# Tuning an antibody against a bacterial DUF721 protein

The starting antibody Fv sits across the strands of a bacterial DUF721 domain-containing protein, its heavy chain reaching onto a nearby helix. All structures and binding effects here are computed rather than measured, and may be mistaken.

Target: MKKLSNVLLELPLRRFFILPIAWNKIVGKEVARFAHVTYYKDGVLYIGVPAAVWANELSTHSPKIIEEMSKETGIPITEIRFRVYPFYIREEKELNLDELTEEDKKYIDSIVANVKYERIRESLFKIIGYHILRTRHGI

Starting design: VH: EVQLQESGAELMKPGASVKISCKATGYSVIYDLMEWIKQRPGHSLEWIGEINPALRFLYYNEKVKGKVTFTADASSNTAYMQLSSLTSEDSAVYYCARSDPEDSYWGQGTTLTVSS VL: DIELTQSPATLSVTPGDSVSLSCRASQSVQNEVHWYQQKSHESPRLLIKYGTKLASGIPSRFSGSGSGTDFTLSINSVETEDFGVYFCQQGWYMPATFGGGTKLDIK

Computed backbone of the complex, before any changes:
Amino acid sequence: MKKLSNVLLELPLRRFFILPIAWNKIVGKEVARFAHVTYYKDGVLYIGVPAAVWANELSTHSPKIIEEMSKETGIPITEIRFRVYPFYIREEKELNLDELTEEDKKYIDSIVANVKYERIRESLFKIIGYHILRTRHGI
Amino acid sequence: EVQLQESGAELMKPGASVKISCKATGYSVIYDLMEWIKQRPGHSLEWIGEINPALRFLYYNEKVKGKVTFTADASSNTAYMQLSSLTSEDSAVYYCARSDPEDSYWGQGTTLTVSS
Amino acid sequence: DIELTQSPATLSVTPGDSVSLSCRASQSVQNEVHWYQQKSHESPRLLIKYGTKLASGIPSRFSGSGSGTDFTLSINSVETEDFGVYFCQQGWYMPATFGGGTKLDIK
């Protein structure tokens, strides 16, 4: 039994534990919930994001993220590539964010306060806002 | 050296289910990303979805949700795609592929025919 | 979904001709367009990756250009082995999508 755990550690399993853990630490928990490691190969780290604005924002920070990830993991990373996986429904444009109350907005702001990437914080505000409205409408 | 070997041709009746296999050599179905693609006769290619089991990553094309299920078996290093509630529109060649543009490897295709 | 429109649908040429195949995306896909060749009863074969990069083992008579929404595959001096169907594919905005294909025929 203990020998099986050693065999698993000798496979590329370190990559599957270390890369996601380092990613969560470096970009922050709230970002990592929606922008996650999908694959790694030959120095390229693949990240799935919920919208293009996330890829644009994280791309501007890629040199620093790569530096921190390589240092944290010891795994060579030379490039981060993004793909957009739209995980929210297309009917979001049918819900009007102007329906959010000031209390709703304060609540959302408190959730996203620690997000260090401004354009992602703005995107998260919208995502959480639509969730609140869907729940309120019983959808 | 990566090789993707798919299961043989299938002849099925409407309403049945089928499970297409893709055995990998030199490539891990558990730790690596695998994609599935459909091609109806005389049509273009249609992306079905992708899976990386070890990272718990799974994404289906919305057009096939409820129709398709991906699984993988570590001991045989084999990926599976199950199609349920078959109709004549499911008649196609199905490919497993590594469609990562840095390393593009495709299975030979599995022909599925659904007829009454 | 991002629609890829390929033109022309069919192109009839004589070996030795040079040709260009067009792929237009319904919105920007960055440089995430890849070109495949498919011959009768075969799996697709990657030719060009990320719009411009030649895939391993592919002859240099193949080249790709473009970014954003407009992409071109060029074949300099078509050979008899080049006849088949050519697809563009985007992998930027999921689900990945393929164009309708351009059939390259012998004139």

Numbering is sequential along each chain. Binder residues are labelled heavy or light, and all others belong to the target.

Heavy Y31, A54 and L55 gather around F16, while heavy E50, F57 and Y59 surround Y85. Light W92 and M94 form backbone hydrogen bonds with V84. Each mutant is compared with its parent, the best design so far.

## Heavy Y59I/D100K

Heavy Y59 rests against Y85 and F87, and heavy D100 grazes Y39 and Y46. Predicted binding is reduced. Isoleucine keeps both aromatic neighbours, but lysine settles near R83, where charge repulsion may be costly.

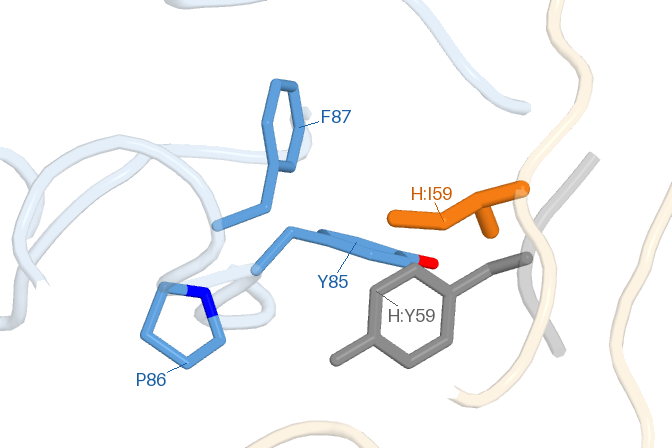
Heavy Y59I beside target Y85, P86 and F87, with the old side chain gray, the new orange and the target blue. In every panel, a dashed line is a polar contact in that particular model; the text follows the consensus of the predictions, so the two can differ.

## Heavy L55G/E102D

Heavy L55 nestles among F16, P20, V37 and T38, whereas heavy E102 has no steady partner. Predicted affinity falls. Both replacements make hydrogen bonds, but these probably cannot repay the loss of leucine's hydrophobic packing.

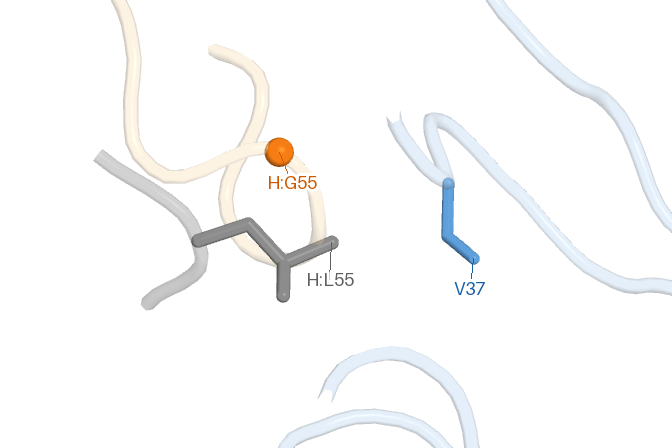
Heavy L55G near target V37, with the old binder overlaid on the new pose.

## Heavy E35I/F57L/D100P

Heavy F57 touches H36, T38 and Y85, while heavy E35 and D100 make little or no contact. The mutations are predicted to be tolerated, and the parent stays. Leucine retains T38 and Y85, suggesting the ring is dispensable.

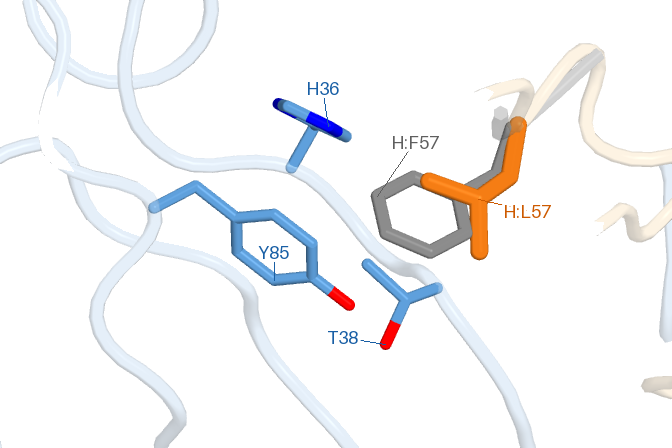
Heavy F57L with target H36, T38 and Y85.

## Heavy Y31V/F57V/Y59V

Heavy Y31 covers P12, L13 and F16, and the other two rings flank Y85. This combination is predicted to weaken binding. The valines lose P12, L13, H36 and F87, so they may collectively be too short for this surface.

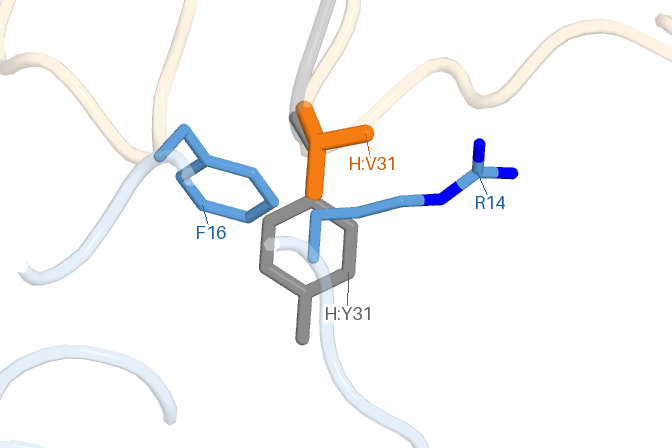
Heavy Y31V near target R14 and F16, old and new poses overlaid.

## Heavy Y59R and light E32D

Heavy Y59 lies against Y85 and F87, and light E32 skims F82. The pair is predicted to be damaging. Arginine reaches Y85 and Y88, but aspartate finds no partner and light Y93 leaves P86, possibly loosening this edge.

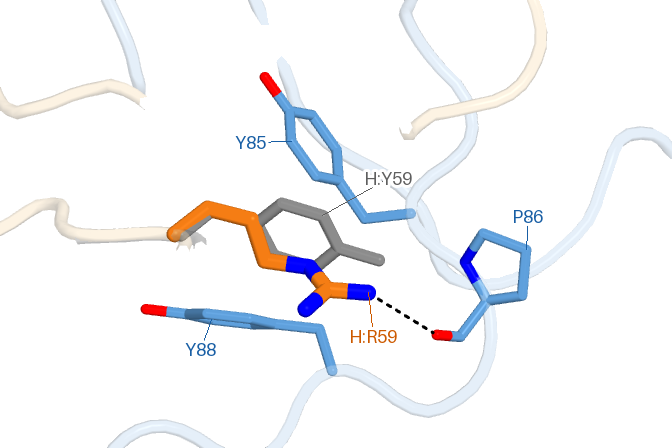
Heavy Y59R near target Y85, P86 and Y88, poses overlaid.

## Heavy E50W/N52E/E102K

Heavy E50 pairs with R83 and Y85, heavy N52 hydrogen-bonds to the T38 backbone, and heavy E102 is unengaged. Predicted affinity drops. The pose shifts, tryptophan gives up the R83 salt bridge, and the new glutamate pairs with R15. Disrupted polar anchoring is a plausible cause.

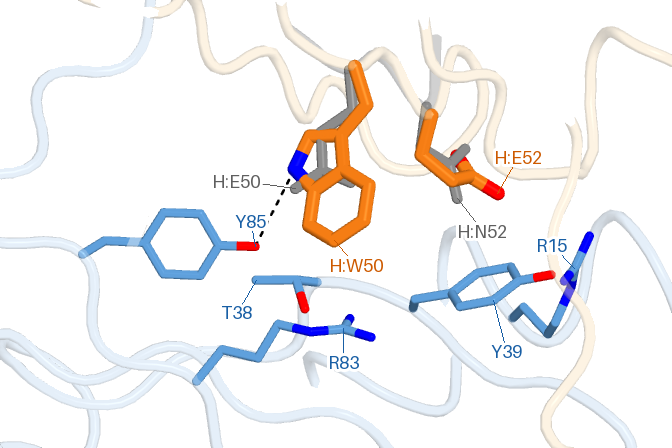
Heavy E50W/N52E among target R15, T38, R83 and Y85, poses overlaid.

## Heavy Y59N/R98Y/D103Y

Heavy Y59 meets Y85 and F87, heavy R98 contacts Y39 and K41, and heavy D103 forms a salt bridge with K41. Predicted binding is essentially unchanged, so the parent remains. Asparagine keeps Y85, and heavy Y98 hydrogen-bonds to Y39 and K41. Relieved repulsion may offset the lost salt bridge.

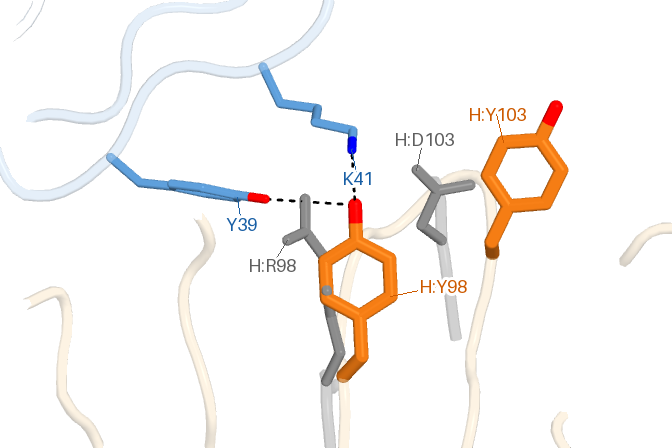
Heavy R98Y/D103Y beside target Y39 and K41.

## Heavy L55F/S99Q

Heavy L55 occupies the patch around F16, P20, V37 and T38, and heavy S99 lacks a steady contact. The mutant is predicted to strengthen binding and becomes the parent. Phenylalanine additionally reaches L19 and Y39. Glutamine only brushes Y39, but nearby heavy P101 now engages K41, V44 and R81. Fuller packing by either loop could explain the gain.

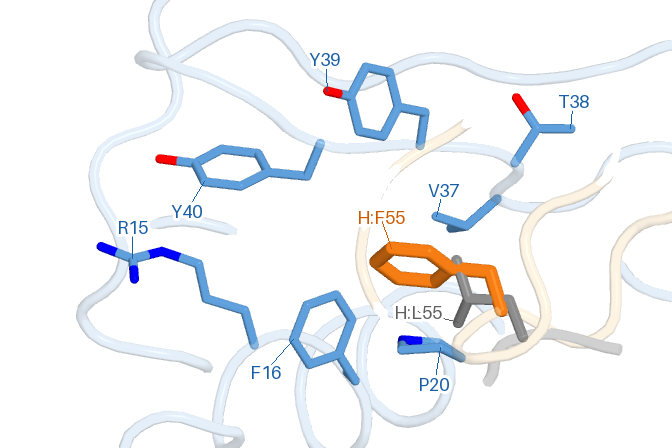
Heavy L55F among target F16, P20, V37 and Y39, poses overlaid.

## Heavy D32W/R98L

In this parent, heavy D32 bonds with Y39 and K41, while heavy R98 holds a like charge near K41. Predicted affinity holds level, and neither mutation is kept. Tryptophan leans on K41 and heavy D100 takes over the salt bridge, apparently compensating.

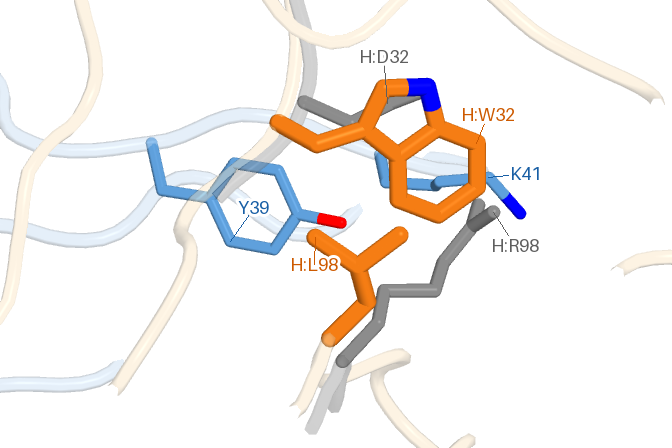
Heavy D32W/R98L with target Y39 and K41.

## Heavy Y31M and light M94D

Heavy Y31 contacts L13 and F16, and light M94 lies along V84 and Y85. Predicted binding is sharply reduced. The new methionine misses F16, while aspartate keeps the V84 backbone bond but loses the packing there. Placing a charge against this nonpolar surface is probably expensive, though either mutation could contribute.

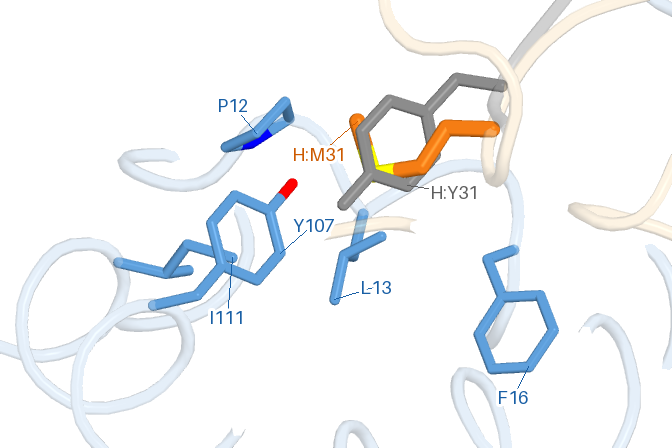
Heavy Y31M near target P12, L13 and F16.

## Heavy A54G/L58T

Heavy A54 touches F16, and heavy L58 touches I139. The pair is predicted to be tolerated but is not carried forward. Both contacts fade, suggesting they matter little or that a new backbone bond from heavy Q99 to Y39 compensates.

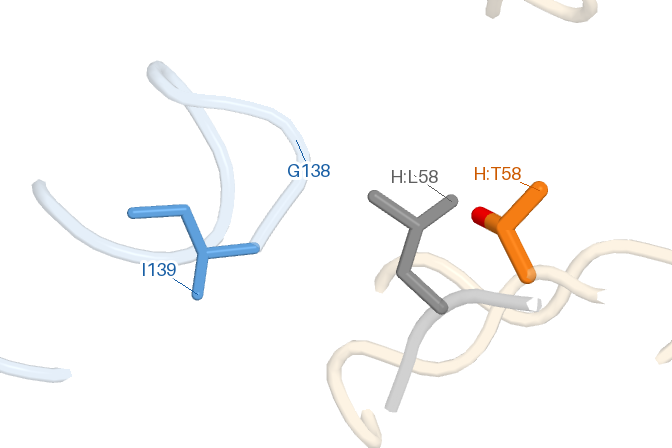
Heavy L58T beside target G138 and I139.

## Heavy D32G and light Y50F/Y93W

Heavy D32 engages Y39 and K41, light Y50 meets R81, and light Y93 covers V84 and P86. Predicted binding is about the same, leaving the parent in place. The new rings preserve their predecessors' packing. Glycine loses its contacts, perhaps balanced by new heavy-chain contacts with H131 and R136.

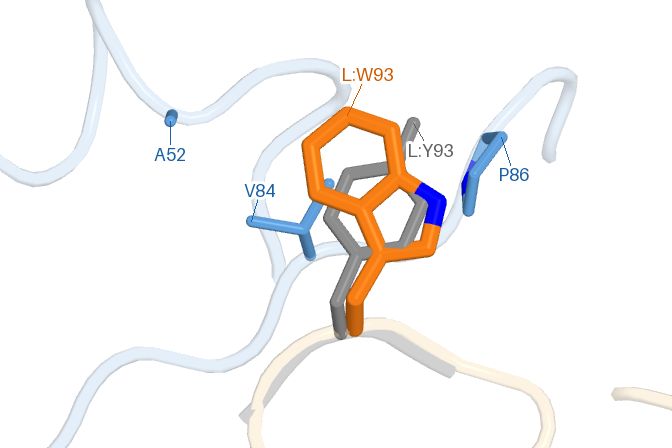
Light Y93W with target A52, V84 and P86.

## Heavy I51M/F55V

Heavy I51 touches I139, and heavy F55 fills the patch between F16 and Y39. These mutations are predicted to be neutral and are not adopted. Methionine keeps I139, valine holds P20, V37 and T38, and the heavy framework gains contacts. A smaller hydrophobic residue seems sufficient in this setting.

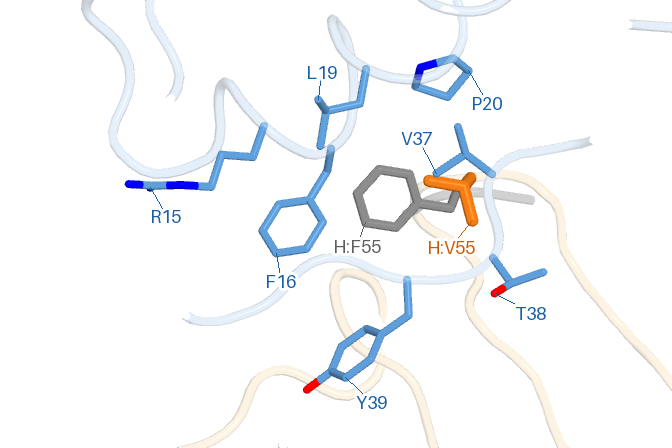
Heavy F55V among target F16, P20, V37 and T38.

## Heavy L33F/R56G

Heavy L33 rests on Y39, while heavy R56 pairs with E92 and lies against R90 and R134. The mutant is predicted to impair binding. Phenylalanine retains Y39, but glycine offers only a backbone bond to R90. Arginine's salt bridge and packing may outweigh repulsion from its positive neighbours.

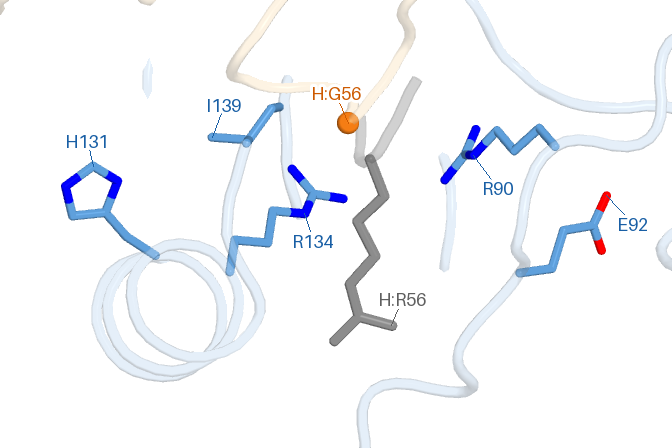
Heavy R56G near target R90, E92 and R134.

## Heavy D100T and light N31D/W92F

Heavy D100 hydrogen-bonds to Y39, light N31 has no stable partner, and light W92 spans A52, A55 and F82 through V84. Predicted affinity rises, making this the new parent. Threonine contacts K41, aspartate forms a salt bridge with R81, and phenylalanine preserves tryptophan's contacts. Better charge matching at R81 is a likely contributor, although no mutation is tested alone.

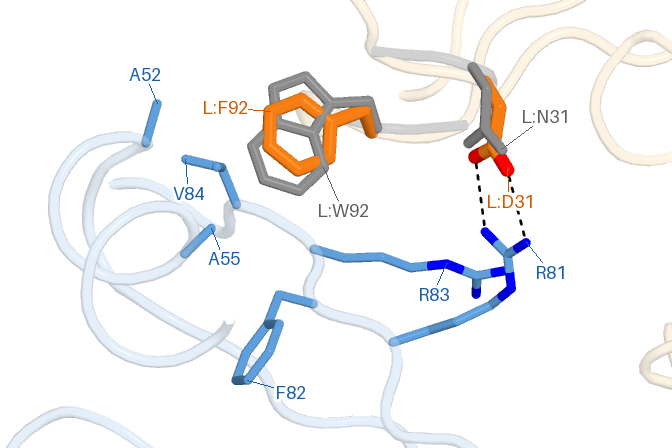
Light N31D/W92F with target A52, A55, R81 and V84.

## Heavy L33I/E50H/P53N

Heavy L33, E50 and P53 contact Y39, Y85 and T135, respectively. Predicted binding is effectively unchanged, and the parent stands. Each replacement keeps its partner, and histidine maintains the Y85 hydrogen bond, which probably explains the tolerance.

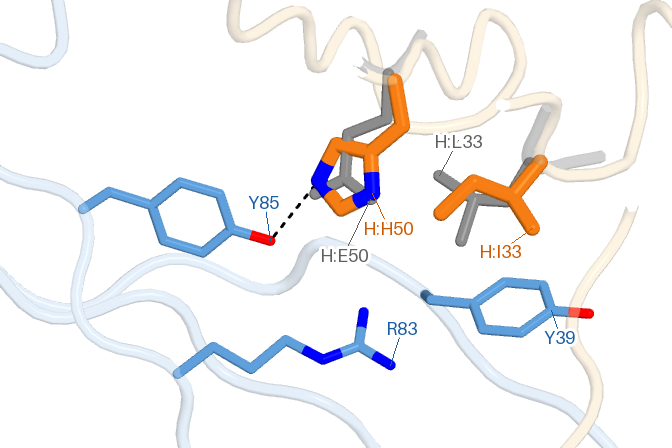
Heavy L33I/E50H beside target Y39, R83 and Y85.

## The resulting design

The best design by predicted binding carries heavy L55F/S99Q/D100T and light N31D/W92F, and its interface is modelled with confidence.

Final design: VH: EVQLQESGAELMKPGASVKISCKATGYSVIYDLMEWIKQRPGHSLEWIGEINPAFRFLYYNEKVKGKVTFTADASSNTAYMQLSSLTSEDSAVYYCARQTPEDSYWGQGTTLTVSS VL: DIELTQSPATLSVTPGDSVSLSCRASQSVQDEVHWYQQKSHESPRLLIKYGTKLASGIPSRFSGSGSGTDFTLSINSVETEDFGVYFCQQGFYMPATFGGGTKLDIK

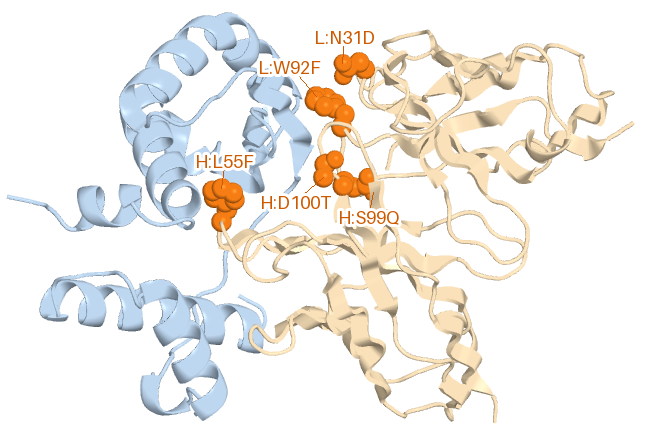
The final complex, target pale blue and binder pale orange, with mutated side chains as orange spheres.

## What this target wants

The predictions favor a hydrophobic side chain at heavy 55, against P20, V37 and T38. Phenylalanine reaches furthest, though valine can serve. They also favor tyrosine at heavy 31 over L13 and F16, an aromatic ring at light 92, and methionine at light 94, the last two securing V84 through backbone bonds.

Around that core, the preferred design places an acid at light 31 beside R81, arginine at heavy 56 beside E92, and hydrogen-bonding residues at heavy 50 and 52 for Y85 and T38. Tyrosine remains the safest choice at heavy 59.

Because every mutant combines changes, the cautions are inferences too. The predictions argue against glycine at heavy 55 or 56, shrinking several aromatic residues at once, replacing both polar anchors together, and especially pairing an acid at light 94 with loss of the heavy 31 ring.